The target is an Hpt domain protein from an unclassified Methyloversatilis, and the sequence used here may be one domain of it. The site is mostly helical, a patch of leucine and isoleucine side chains alongside charged and polar residues. The binder is a 79-residue minibinder that meets this site with its second and third helices. All structures and outcomes here are computed, and none is measured.

Target sequence: MPPDSDIAANPVIDAVRIDDLRALLGDALDDILRTWLEDAPAGLAAARRAGQAGEPDALIKAIHGVKGSAGNVGAIELSEVSGVLERRLKRADPALDLDAELTRLDTCYTRAACHIRTLIRS

Starting binder sequence: MRARDLLEYSIETVARAFRQRLASADEEDPARIRREFEETKRILYRLAYRLLKEGEVDPDDVRFYRFVAERLKERILRR

The first mutant changes binder tyrosine 65 to phenylalanine in helix 3, where the tyrosine hydrogen bonds to target Arg17. Under this mutation, predicted affinity drops sharply, and the starting design stays. Phe65 makes no lasting contact, and the binder sits differently on the target. Only a hydroxyl is removed, so its hydrogen bond probably helps position the binder.

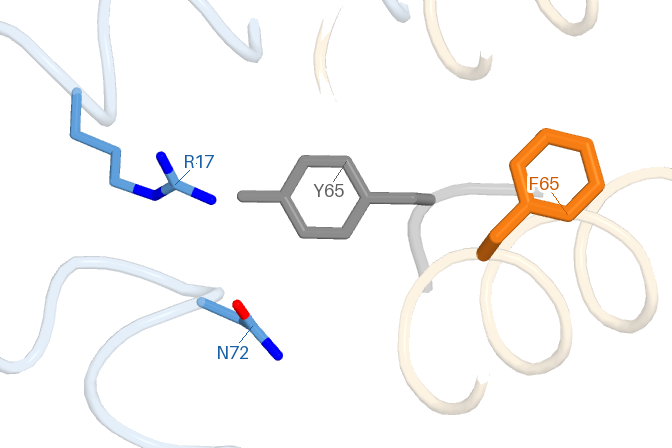
Tyrosine 65 to phenylalanine near target Arg17 and Asn72, with the old side chain gray, the new one orange and target residues blue. Dashes in these pictures mark polar contacts in a single prediction; a bond that most other predictions lack is treated as absent in the text.

Next, serine 10 goes to valine and arginine 71 to lysine. Ser10, in helix 1, is off the interface, while Arg71, in helix 3, rests on target Leu25 and Ala28. This mutant's computed affinity rises far above that of the start, and both mutations carry forward. Lys71 keeps only the contact with target Ala28, and Val10 makes none. The contacts do not explain the gain, and neither mutation can be credited alone.

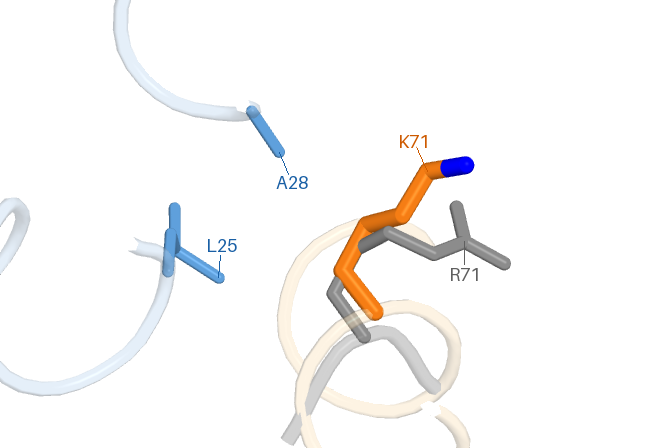
Arginine 71 to lysine, with target Leu25 and Ala28.

Leucine 44 to methionine, in helix 2, is paired with arginine 75 to proline, in helix 3. Both original residues lie against target Leu24, and Arg75 also reaches target Leu25. If both are applied, binding is expected to fall steeply, so neither is kept. Met44 only grazes target Leu24, and Pro75 loses contact. Proline lacks a backbone amide hydrogen and may also disturb the end of the helix.

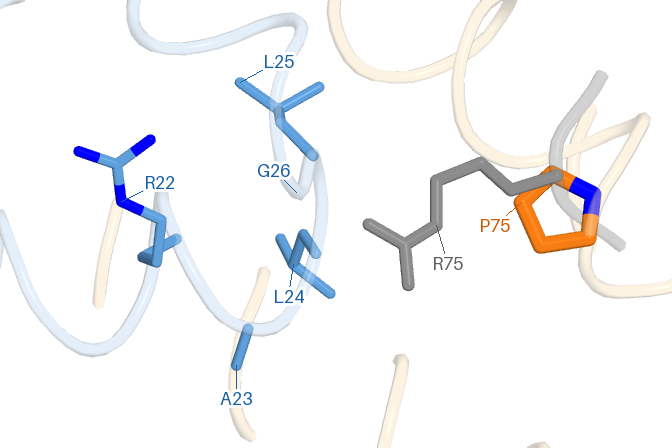
Arginine 75 to proline, with target residues Arg22 through Gly26.

Aspartate 60 to leucine alters a helix 3 residue that just brushes target Gly65 and Asn72. The mutant shows essentially unchanged binding in the model and is set aside. Leu60 settles against target Gly65, but this small nonpolar contact apparently adds little.

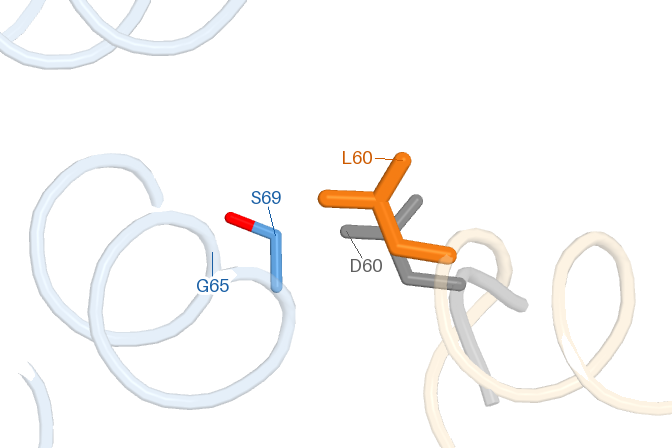
Aspartate 60 to leucine, with target Gly65 and Ser69.

Isoleucine 43 to tryptophan comes with tyrosine 65 to phenylalanine. Ile43, in helix 2, sits against target Asp20 and Leu24, and Tyr65 bonds to target Arg17. According to the prediction, the pair makes the binder much worse at holding the target, and it is dropped. Trp43 keeps the same partners, but Phe65 merely skims target Asn72, and binder Leu44, Leu47 and Val68 each lose a packing contact. The Phe65 change was already costly alone, so the tryptophan's share is unclear.

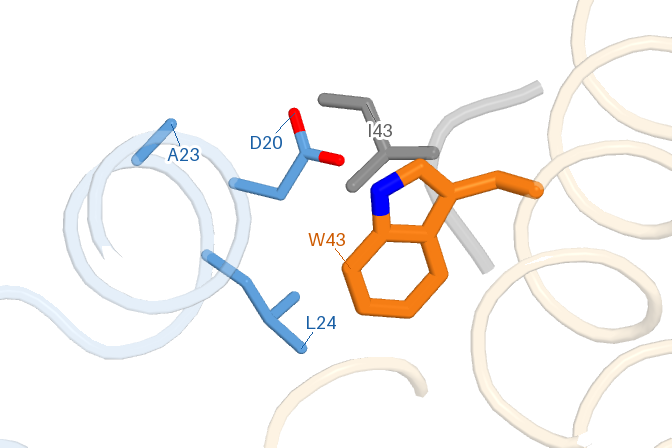
Isoleucine 43 to tryptophan, with target Asp20, Ala23 and Leu24.

In helix 2, arginine 46 goes to tryptophan and leucine 47 to glutamine. Arg46 forms a salt bridge with target Asp20. Leu47 nestles among target Arg17, Asp20 and Leu21, with a backbone hydrogen bond to that arginine. Under these mutations, modelled affinity goes far down, and both are discarded. Gln47 keeps these contacts and adds a hydrogen bond to target Arg17, but Trp46 hardly reaches the target. New contacts appear elsewhere, while binder Phe64 and Val68 come off target Leu21 and Leu25. The lost salt bridge and packing plausibly outweigh the additions.

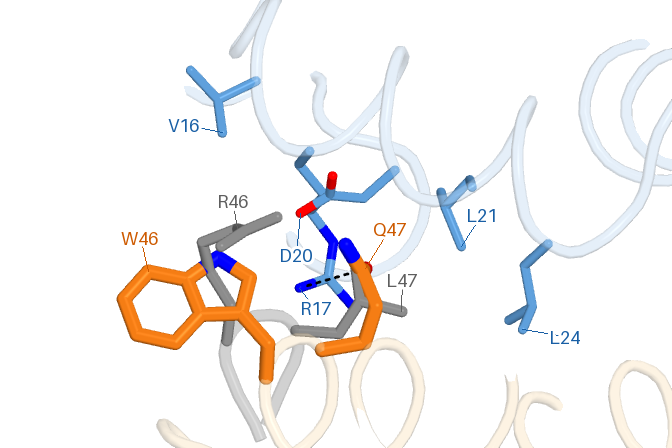
Leucine 47 to glutamine and arginine 46 to tryptophan, with target Val16, Arg17, Asp20, Leu21 and Leu24.

In helix 3, aspartate 61 goes to asparagine and arginine 75 to glutamate. Asp61 hydrogen bonds to target Asn72, and Arg75 covers target Leu24 and Leu25. This mutant's predicted affinity sinks below the best design so far, which stands. Asn61 preserves the hydrogen bond, whereas Glu75 has only a faint contact with target Leu24. The shorter, acidic side chain may suit these leucines poorly, though its effect is not isolated.

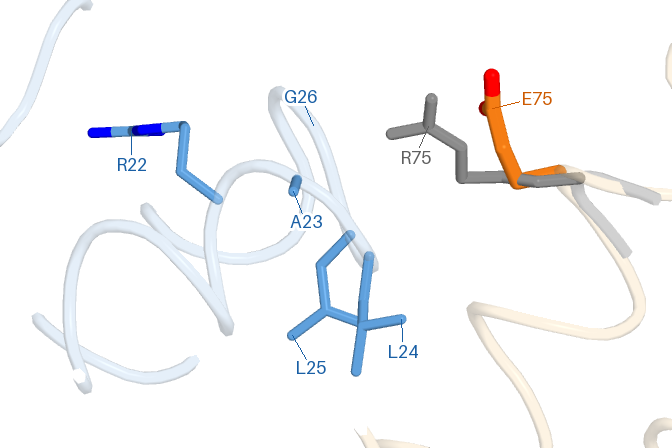
Arginine 75 to glutamate, with target residues Arg22 through Gly26.

Aspartate 60 to asparagine is combined with lysine 71 to tyrosine. Asp60 lightly touches target Gly65 and Asn72, and Lys71 leans on target Ala28. If these are applied, binding is predicted to stay flat, so they are not adopted. Asn60 remains marginal. Tyr71 adds packing and a hydrogen bond to the backbone of target Leu25, but binder Arg75 loses its packing on target Leu24 and Leu25. The gains and losses may cancel.

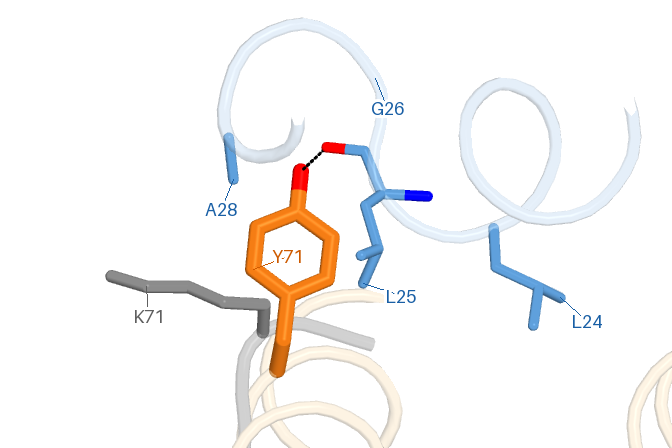
Lysine 71 to tyrosine, with target Leu24, Leu25, Gly26 and Ala28.

Leucine 47 to glutamate puts a charge where leucine meets target Arg17, Asp20 and Leu21. The mutant shows greatly reduced computed binding and is not kept. Glu47 forms a salt bridge with target Arg17, but gives up the backbone hydrogen bond and the contact with target Leu21. It also sits near the like charge of target Asp20. Repulsion and the cost of shielding a carboxylate from water probably exceed the value of the ion pair.

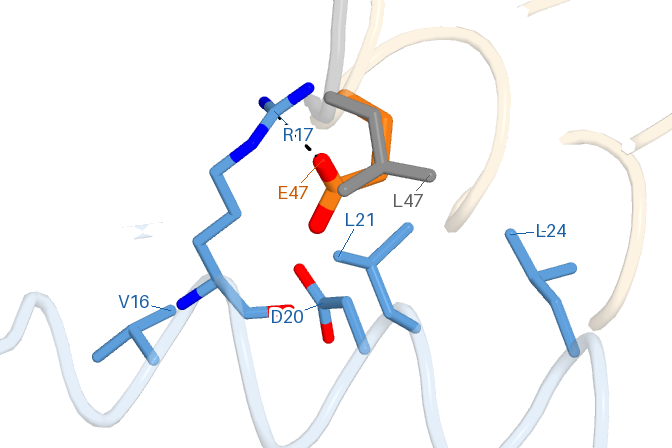
Leucine 47 to glutamate, with target Val16, Arg17, Desp20's neighbours Leu21 and Leu24, and Asp20 itself.

Leucine 47 to glutamine now accompanies phenylalanine 64 to valine. Leu47 contacts target Arg17, Asp20 and Leu21, and Phe64, in helix 3, spans target Leu21, Ile32 and Asn72. The prediction has this binder holding the target far less well, and the pair is rejected. Gln47 engages only target Asp20, Val64 scarcely reaches target Asn72, and binder Tyr65 loses its hydrogen bond. Neither new residue covers target Leu21, which likely hollows out the hydrophobic centre of the interface.

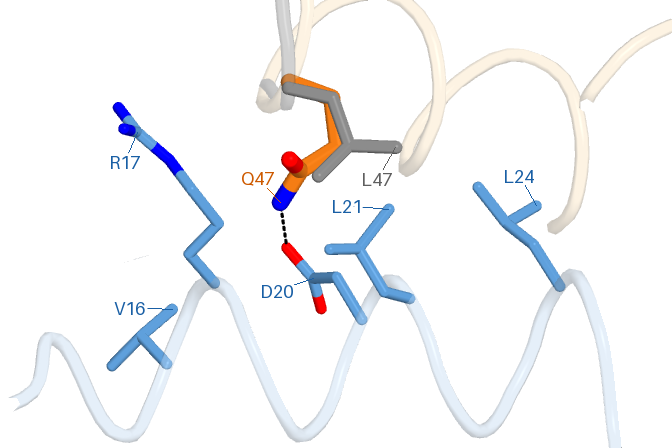
Leucine 47 to glutamine, with target Val16, Arg17, Asp20, Leu21 and Leu24.

Leucine 47 to aspartate places a shorter acid at the spot facing target Arg17, Asp20 and Leu21. Under this mutation, expected affinity falls a long way, so leucine stays. Asp47 keeps the backbone hydrogen bond and forms a salt bridge with target Arg17, but the leucine's packing is gone. Binder Arg50 also comes close to that positively charged target residue. Again, an ion pair seems a poor substitute for nonpolar fit.

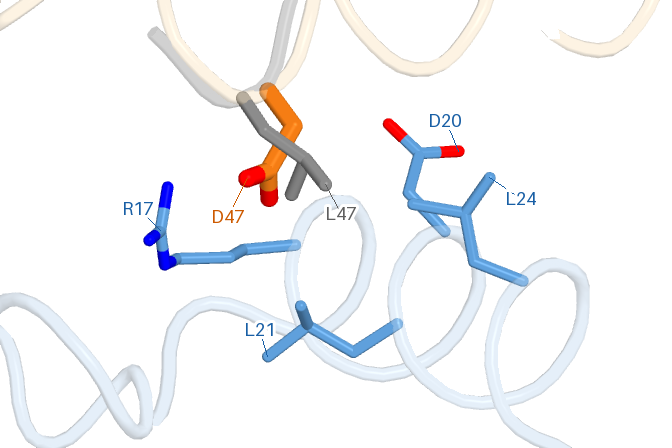
Leucine 47 to aspartate, with target Arg17, Asp20, Leu21 and Leu24.

Isoleucine 43 to histidine replaces a side chain lying on target Asp20 and Leu24. This mutant's modelled affinity falls below the best design so far, and isoleucine is retained. His43 hydrogen bonds to target Asp20 and rests on target Ala23 and Leu24, while binder Arg75 loses its packing on that leucine. A polar ring probably fits this surface less well than a branched aliphatic group.

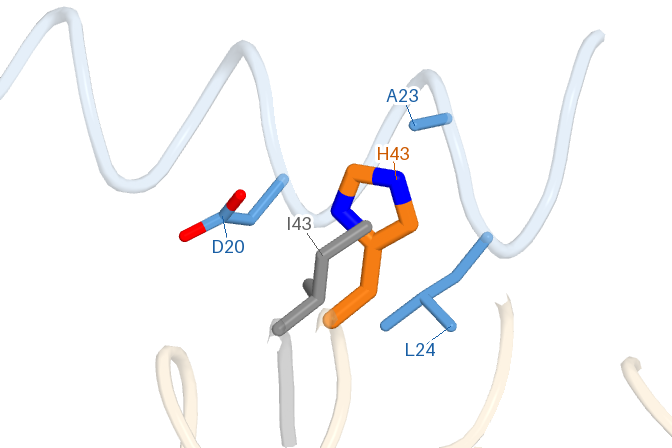
Isoleucine 43 to histidine, with target Asp20, Ala23 and Leu24.

Isoleucine 43 to tyrosine is tried with leucine 47 to glutamate. Together the original residues cover target Arg17, Asp20, Leu21 and Leu24. If both are replaced, computed binding goes down heavily, and neither mutation carries forward. Tyr43 lies on target Ala23 and Leu24. Glu47 pairs with target Arg17 and touches target Leu21, but loses the backbone hydrogen bond. Given its effect alone, the glutamate could account for the drop.

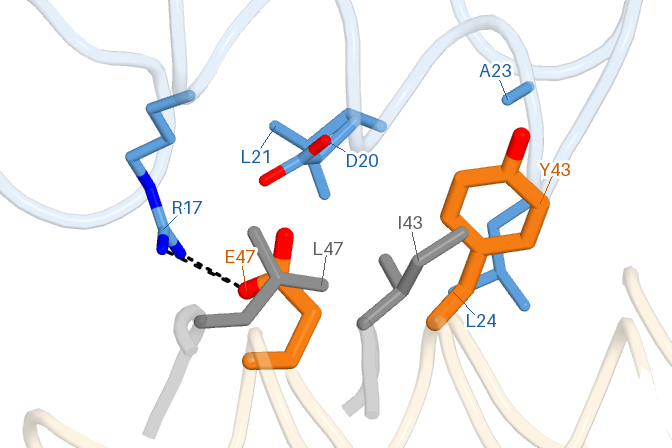
Leucine 47 to glutamate and isoleucine 43 to tyrosine, with target Arg17, Asp20, Leu21, Ala23 and Leu24.

Threonine 40 to lysine lengthens a helix 2 residue that grazes target Leu24. The mutant shows about the same predicted binding and is left behind. Lys40 makes fuller contact with that leucine, perhaps of little value because several binder residues already surround it.

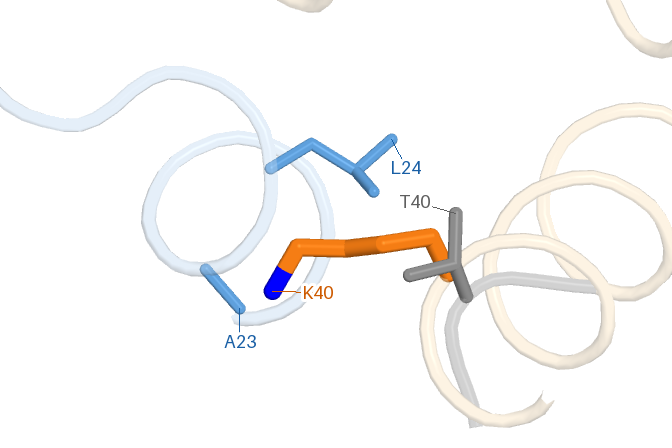
Threonine 40 to lysine, with target Ala23 and Leu24.

Phenylalanine 67 to alanine removes a helix 3 ring that rests on target Ile32. According to the prediction, this makes the binder better at holding the target, and Ala67 joins Val10 and Lys71 in the best design so far. Alanine still reaches target Ile32. Binder Lys71 gains a salt bridge with target Asp31, binder Arg50 bonds to target Asn72, and binder Thr40 closes on target Leu24, while binder Asp58 loses its bond to target His64. The smaller side chain may let the helices seat more comfortably.

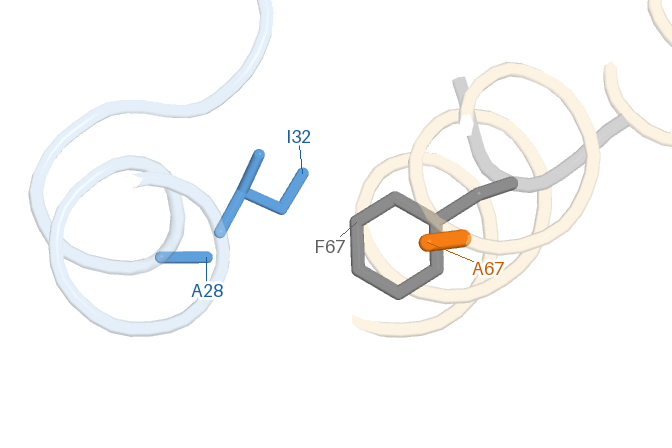
Phenylalanine 67 to alanine, with target Ala28 and Ile32.

Tyrosine 49 to glutamate changes a helix 2 residue with no stable target contact. Under this mutation, computed affinity holds steady, and tyrosine stays. Glu49 is also off the interface, which likely explains the indifference.

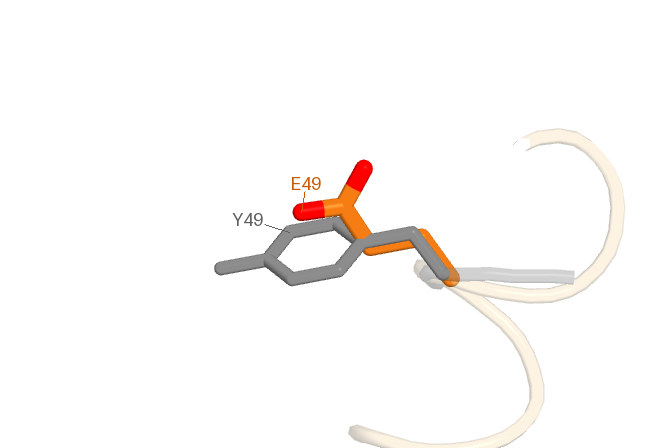
Tyrosine 49 to glutamate, with no target residue close enough to draw.

Leucine 7 to lysine, in helix 1, comes with isoleucine 76 to alanine, in helix 3. Neither original residue engages the target. This mutant's expected affinity sinks below the best design so far, and the pair is dropped. The new residues make no contact either, although binder Arg50 loses its bond to target Asn72 and binder Asp58 regains its bond to target His64. The contacts give no clear explanation, but losing two hydrophobic residues might loosen the binder's own fold.

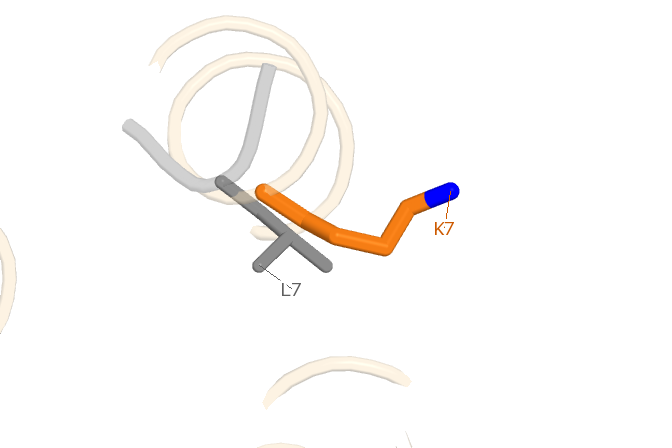
Leucine 7 to lysine, with no target residue near enough to show.

Leucine 44 goes to tyrosine and leucine 47 to phenylalanine. Leu44 touches target Leu24, and Leu47 touches target Arg17, Asp20 and Leu21. The mutant shows much weaker modelled binding and is discarded. Tyr44 keeps its partner and Phe47 trades target Asp20 for target Leu24, but binder Thr40 and Ala67 lose their packing. The bulkier rings may prop the surfaces apart, though neither is tested alone.

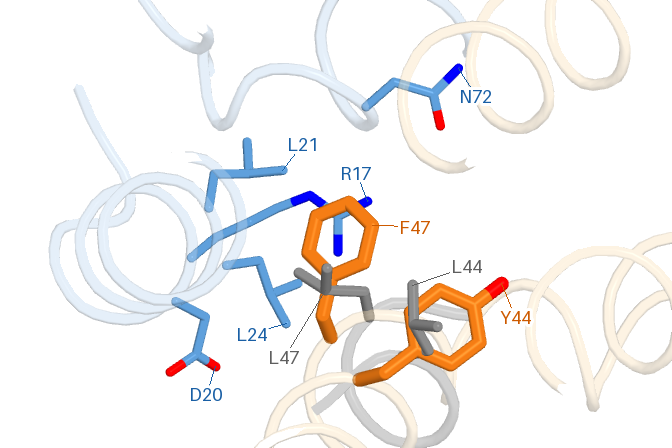
Leucine 47 to phenylalanine and leucine 44 to tyrosine, with target Arg17, Asp20, Leu21, Leu24 and Asn72.

Threonine 13 to leucine, in helix 1, is paired with tyrosine 45 to asparagine, in helix 2. Both positions are off the interface. By the prediction, the binder is no better or worse at holding the target, and the pair is not kept. Neither new residue makes contact. Binder Arg50 loses its bond to target Asn72, which suggests that this bond matters little.

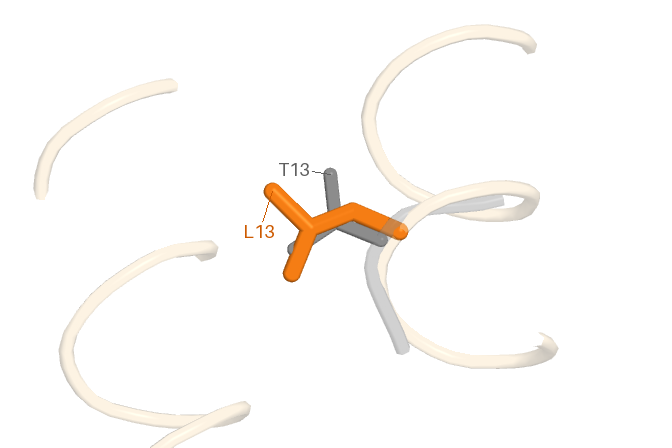
Threonine 13 to leucine, with no target residue close enough to draw.

The best design overall carries serine 10 to valine, phenylalanine 67 to alanine and arginine 71 to lysine. It is predicted to bind far better than the start, and its interface is modelled with confidence.

Final binder sequence: MRARDLLEYVIETVARAFRQRLASADEEDPARIRREFEETKRILYRLAYRLLKEGEVDPDDVRFYRAVAEKLKERILRR

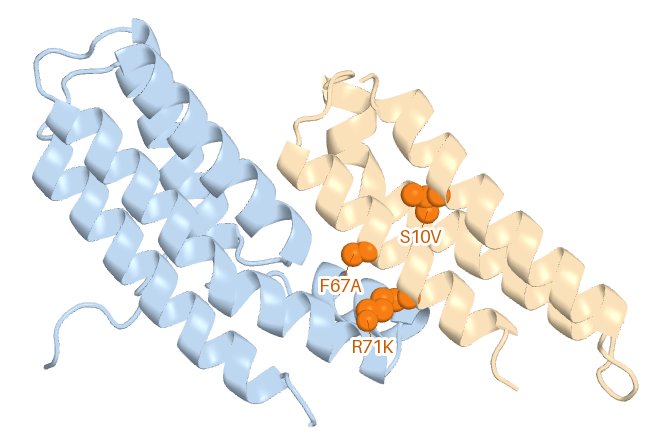
The final complex, with the target pale blue, the binder pale orange and side chains that differ from the start as orange spheres.

The predictions favor a binder that covers target Leu21, Leu24, Leu25 and Ile32 with well-fitted nonpolar side chains. On binder helix 2, that means aliphatic residues, most clearly Leu47, with Ile43 and Leu44 beside it. On helix 3, Phe64, Val68, Leu72 and the long chain of Arg75 complete the cover, and position 67 does better with alanine than with phenylalanine. Among polar contacts, the hydrogen bond from binder Tyr65 to target Arg17 has the most direct support. Binder Arg46, Asp61 and Lys71 pair with target Asp20, Asn72 and Asp31, respectively, though none is tested alone, and Lys71 shares its credit with Val10.

The predictions argue against acids at binder position 47, histidine at 43 and removal of the Tyr65 hydroxyl. On the weaker evidence of paired mutations, they also discourage glutamine at 47, large rings at 43, 44, 46 and 47, valine at 64, proline or glutamate at 75, and giving up Leu7 and Ile76 together. An added hydrogen bond or salt bridge is not expected to help when it costs nonpolar packing at the centre of the site.